How does a small helical protein cover a surface where aromatic rings sit among charged side chains and exposed loops? Burying the rings is generally favorable, but any polar group shut away from water needs a new partner. That is the problem this site on a YdhG-like domain-containing protein poses for a 71-residue, two-helix minibinder. Every structure and binding outcome here is predicted by computation, and none is measured.

Target: MELQEIQQKLHLLLKSFVPPLRVRKESHEMFEVCGTKPVMQGKQKVDGFYFASVVPKPKDIRFYFFPIYTHPKQFETLSQAMQKCLKGKSCFHFKKMDDALINELSNMVSLGVQLYRKDNLI

Starting binder: SEELRIEMEAEKQEVFETRVAEIEAFVARLREEGGASEVQLQQIMKNYFFALDDEKDKVEAAYEKMERESQ

Problem: What does M45F do on the binder's second helix?

Solution: Predicted affinity falls sharply, and the starting design stays. M45 rests against target F66 and Y69, whereas the variant has no reliable bound structure. A rigid ring may not fit where flexible methionine does.

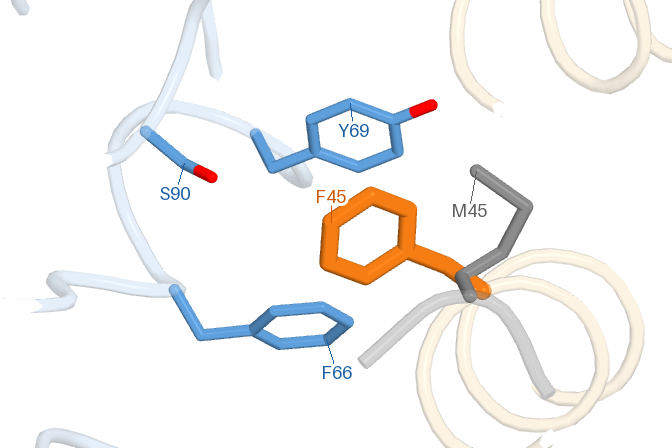
M45F beside target F66, Y69 and S90, with the old side chain gray, the new one orange and target residues blue. In every panel, a dashed line is a polar contact in that particular model; only those that persist from model to model count as bonds in the text.

Problem: How does F16Q fare on the first helix?

Solution: Predicted affinity rises substantially, making this the best design so far. F16 lies against target G88 and K89, while glutamine only grazes that loop. A polar side chain may suit this edge better, though no new contact explains the gain.

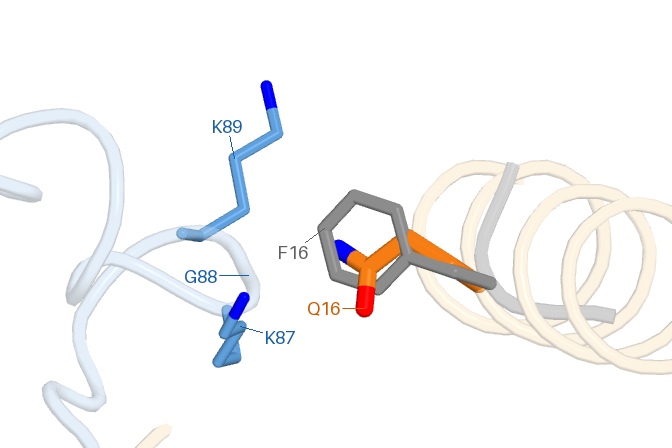
F16Q near target K87, G88 and K89.

Problem: Does E69A, near the binder's C-terminus, matter?

Solution: Predicted affinity holds about level, and E69 stays. Neither side chain makes a lasting contact with the target.

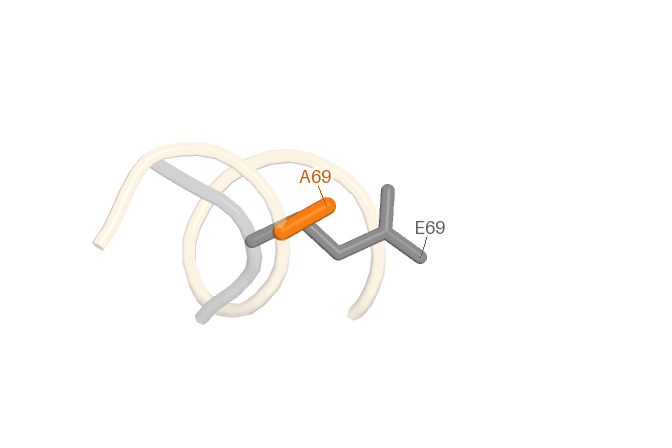
E69A, with no target residue close enough to draw.

Problem: What about F49V/F50W, in the middle of the second helix?

Solution: The pair is expected to reduce affinity greatly and is dropped. Binder F49 meets target F66, Y69, K89 and S90, and binder F50 meets target M30 and Y64. With one ring removed and the other enlarged, the binder cannot be placed confidently. Either mutation could be responsible.

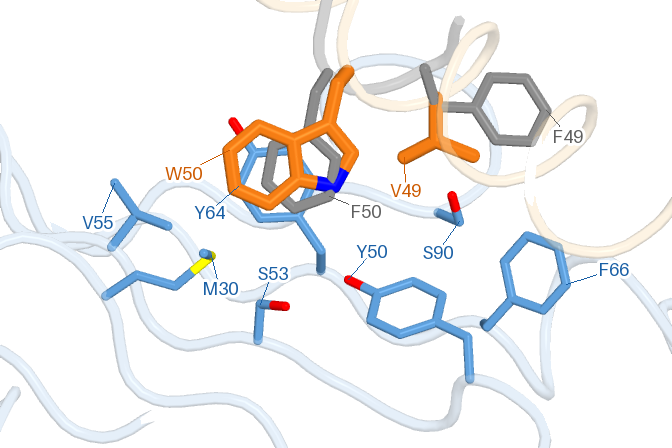
F49V/F50W among target M30, Y64, F66 and S90.

Problem: What follows from Q42S/Q43D, earlier in that helix?

Solution: Predicted affinity increases, and both mutations carry forward. Serine keeps glutamine's contacts with target F49 and F66 and its hydrogen bond to the target Y50 backbone. Where Q43 only brushes target R24, D43 forms a salt bridge. Binder V39 also gains contact with target G48 and F49, while binder E64 loses its bridge to target K59. This trial cannot divide the credit.

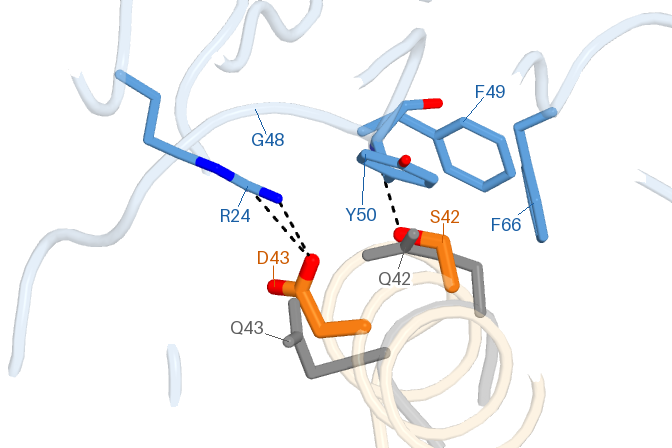
Q42S/Q43D with target R24, F49, Y50 and F66.

Problem: How does the interface respond to V39W?

Solution: Predicted affinity decreases steeply, so valine remains. Near the start of the second helix, binder V39 nestles against target V39, G48 and F49. The variant finds no convincing placement, which suggests that tryptophan is too bulky here.

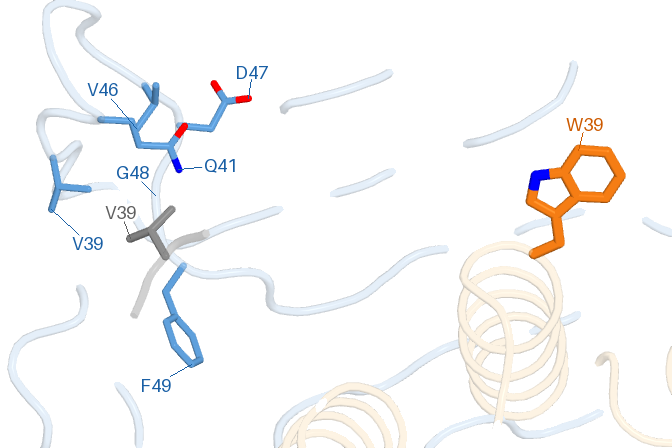
V39W laid onto the earlier design's pose, near target V39, G48 and F49.

Problem: What does Q16L/F50Y do, with one mutation on each helix?

Solution: Predicted affinity falls a long way, and neither is kept. Leucine loosens position 16's contact with target G88. Tyrosine retains the ring's contacts with target M30, S53 and Y64 and adds hydrogen bonds to target E32 and S53. Burying its hydroxyl might cost more than those bonds repay, but leucine could also be at fault.

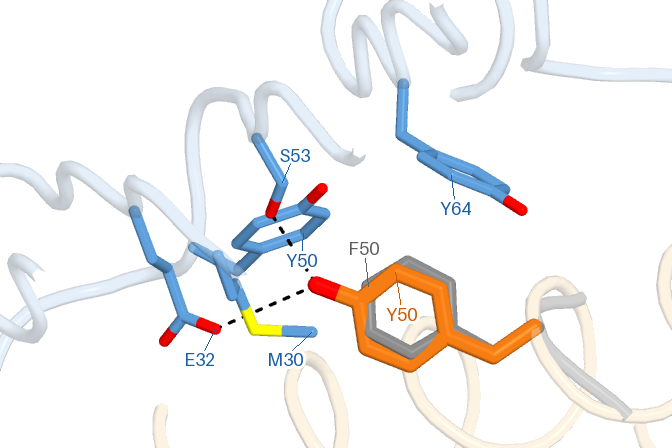
F50Y among target M30, E32, S53 and Y64.

Problem: What is the effect of I23M on the first helix?

Solution: It is expected to enhance affinity and joins the best design so far. Isoleucine has no consistent target contact, but the longer methionine reaches target Y69. That packing may outweigh two lost contacts, binder M45 with target Y69 and binder F49 with target S90.

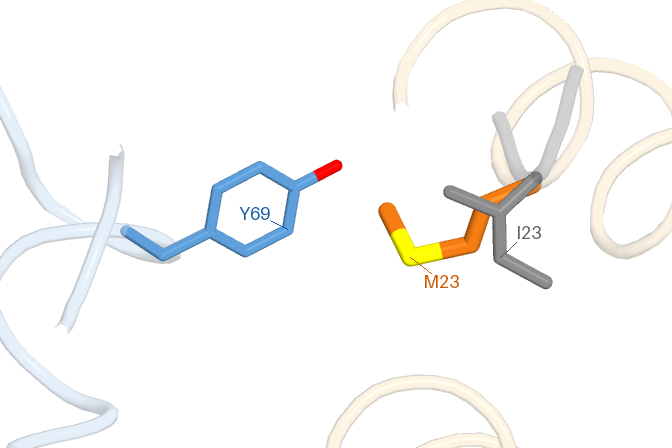
I23M next to target Y69.

Problem: How does D53F fare on the second helix?

Solution: Predicted affinity falls heavily, and aspartate stays. D53 forms a salt bridge with target R62 and hydrogen bonds with target Y64 and H93. Phenylalanine can supply none of these, a likely reason why no dependable complex emerges.

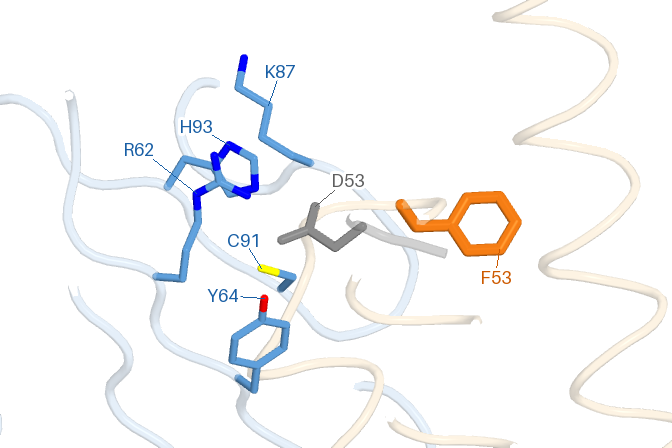
D53F laid onto the earlier design's pose, near target R62, Y64 and H93.

Problem: What happens with K46M/D57W, on the same helix?

Solution: A large decrease in predicted affinity rules out the pair. Binder K46 pairs with target E32 and touches target Y50, although it lies near the target's positive R24 and K25. Binder D57 pairs with target R62. The variant's position is uncertain, plausibly because nonpolar side chains cannot make either salt bridge.

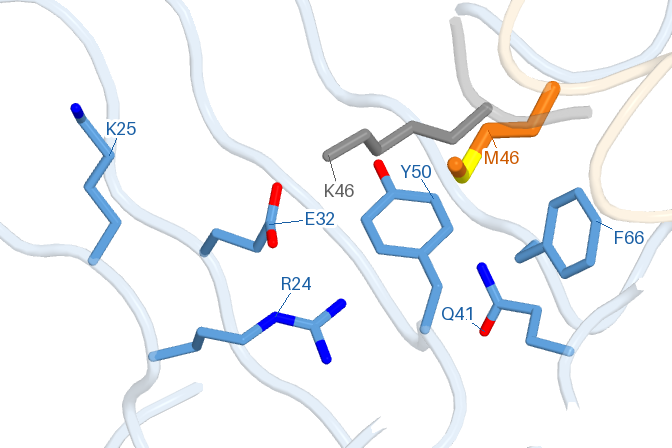
K46M with target R24, K25, E32 and Y50.

Problem: And D57Q on its own?

Solution: Predicted affinity decreases, so D57 is retained. The salt bridge to target R62 gives way to glancing contact with target R62 and H93. The negative charge seems to matter here, beyond polarity alone.

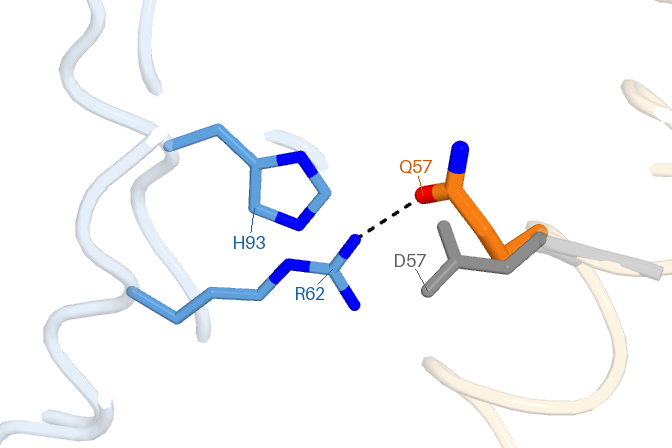
D57Q beside target R62 and H93.

Problem: What comes of M45I/F49W, one helical turn apart?

Solution: Together they are expected to reduce affinity and are set aside. Isoleucine keeps methionine's contact with target F66 and adds target Y69. Tryptophan still meets target Y69 and K89 and hydrogen-bonds to target S90, but leaves target F66. Binder E24 also loses its hydrogen bond to target Y69, so the losses may exceed the gains.

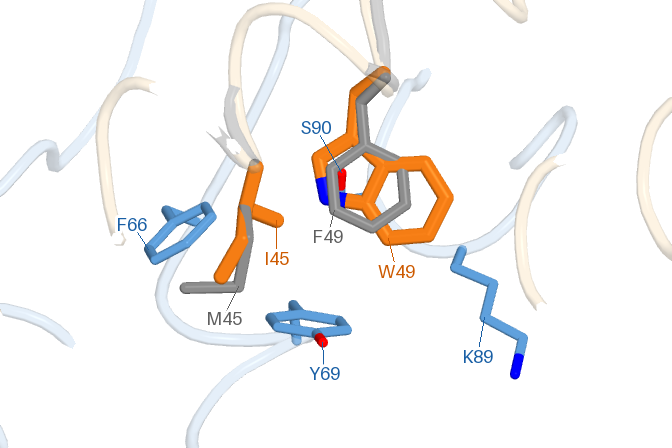
M45I/F49W with target F66, Y69, K89 and S90.

Problem: Does S42A make a difference?

Solution: Predicted affinity is essentially unchanged, and serine stays. Alanine still touches target F49 and F66 but lacks the hydrogen bond to the target Y50 backbone, which suggests that bond is dispensable.

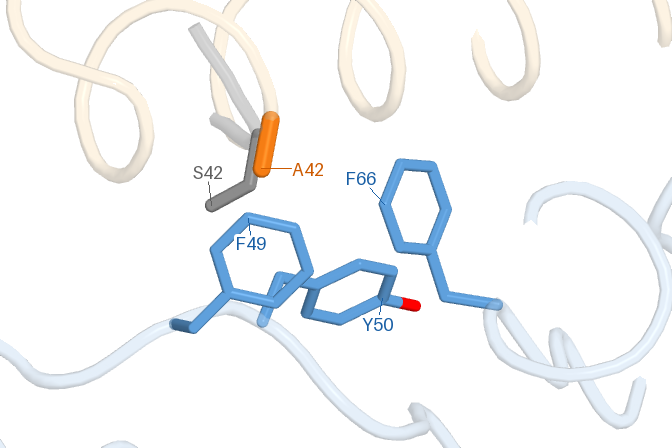
S42A near target F49, Y50 and F66.

Problem: What about D43Q, which restores the starting residue?

Solution: Little changes in predicted affinity, and D43 remains. A hydrogen bond replaces the salt bridge to target R24. Since glutamine serves about as well, the earlier gain from Q42S/Q43D probably owes more to position 42.

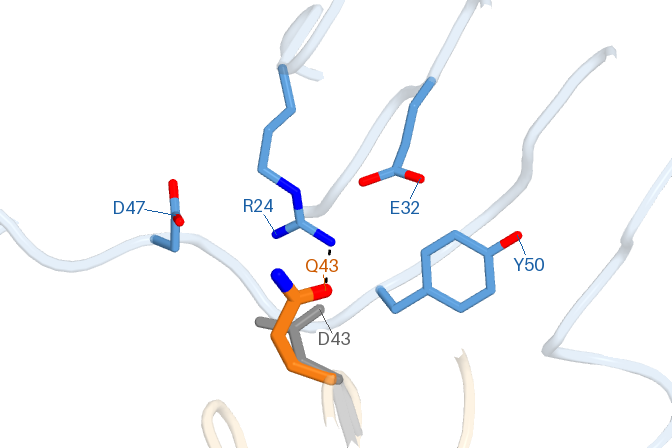
D43Q near target R24, E32, D47 and Y50.

Problem: How does the binder fare with E32K/S42N?

Solution: Predicted affinity falls sharply, and the pair is discarded. Binder position 32, on the first helix, has no stable target contact either way. Asparagine keeps serine's contacts and adds packing against target Y50. These contacts do not explain the loss.

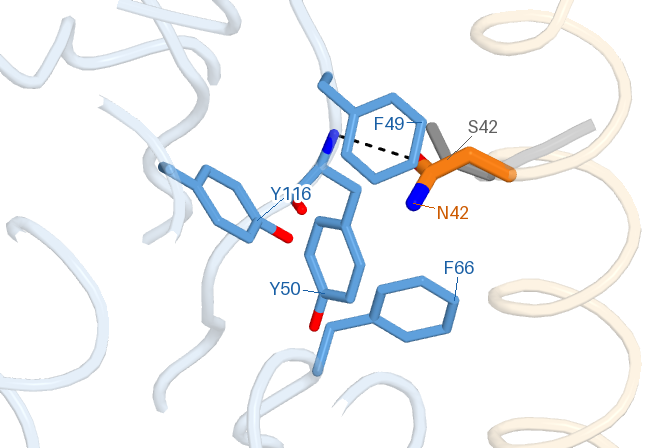
S42N with target F49, Y50, F66 and Y116.

Problem: What does Q16E do beside the target's K87 to K89 loop?

Solution: Predicted affinity stays about the same, so Q16 is kept. Glutamine skims the loop, while glutamate settles against target G88 and hydrogen-bonds to the target K89 backbone, with no evident benefit.

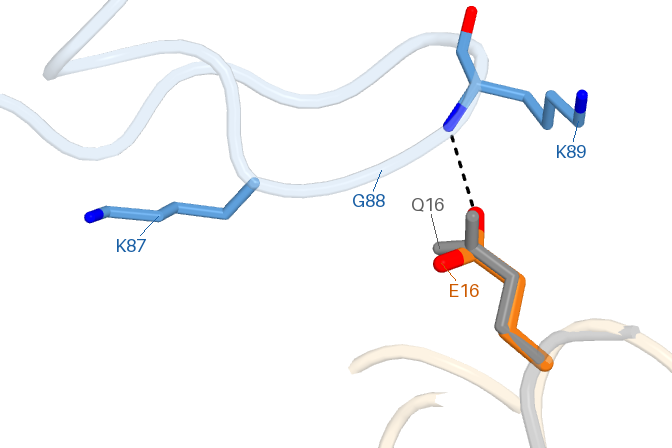
Q16E beside target K87, G88 and K89.

Problem: Does K65E, a charge reversal late in the second helix, matter?

Solution: It leaves predicted affinity much as it is and is not adopted. Neither lysine nor glutamate engages the target consistently.

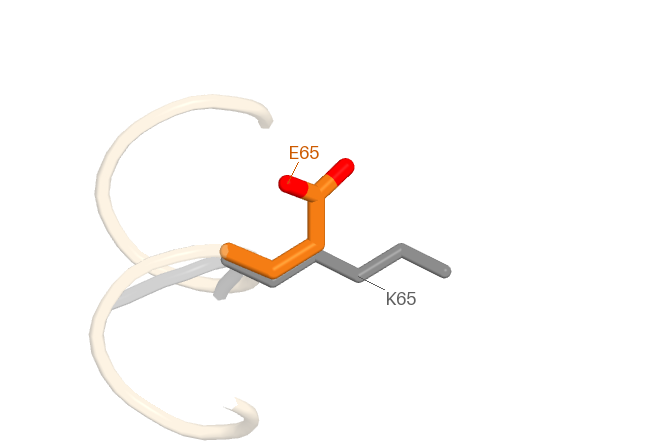
K65E, with no target residue near enough to show.

Problem: What is the effect of S42I?

Solution: Predicted affinity barely moves, and serine remains. Isoleucine keeps the contacts with target F49 and F66 and trades the backbone hydrogen bond to target Y50 for packing against that residue, perhaps an even exchange.

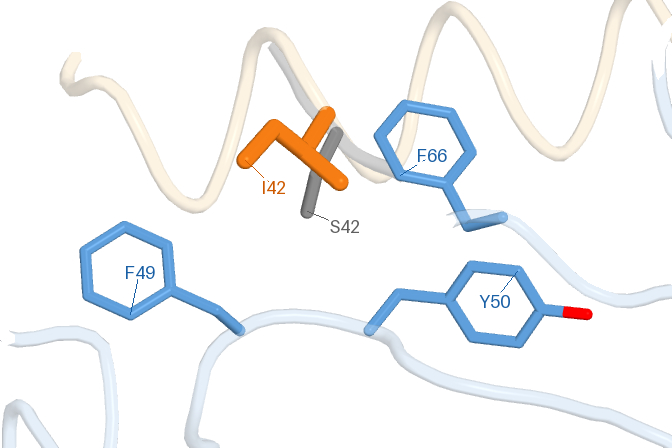
S42I among target F49, Y50 and F66.

The best design overall carries F16Q/I23M/Q42S/Q43D, with a confidently modelled interface and predicted affinity far above that of the start.

Final binder: SEELRIEMEAEKQEVQETRVAEMEAFVARLREEGGASEVQLSDIMKNYFFALDDEKDKVEAAYEKMERESQ

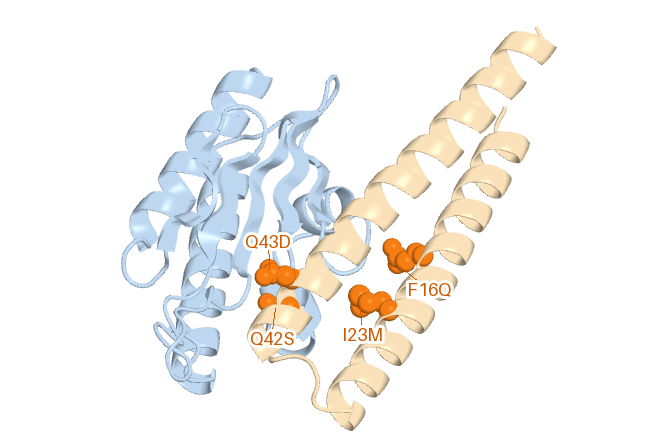
The final complex, with the target pale blue, the binder pale orange and side chains that differ from the start as orange spheres.

The predictions favor a binder whose second helix lays M45, F49 and F50 across the target's M30, Y64, F66 and Y69, with M23 and E24 reaching target Y69 from the first helix. Around this patch they favor matched charges: binder D53 against target R62, Y64 and H93, and binder D57 against target R62. Binder K46 and D54 also pair with target E32 and K57 in the model, though neither is tested alone.

At the edges, the predictions prefer glutamine or glutamate to phenylalanine at binder position 16, and valine to tryptophan at 39. They accept serine, alanine or isoleucine at 42 and aspartate or glutamine at 43. They disfavor aromatic bulk at 39 or 45 and the loss of either aspartate at 53 or 57. Every variant that alters binder F49 or F50 also lowers predicted affinity, though always alongside a second mutation, so phenylalanine is the best-supported choice at both.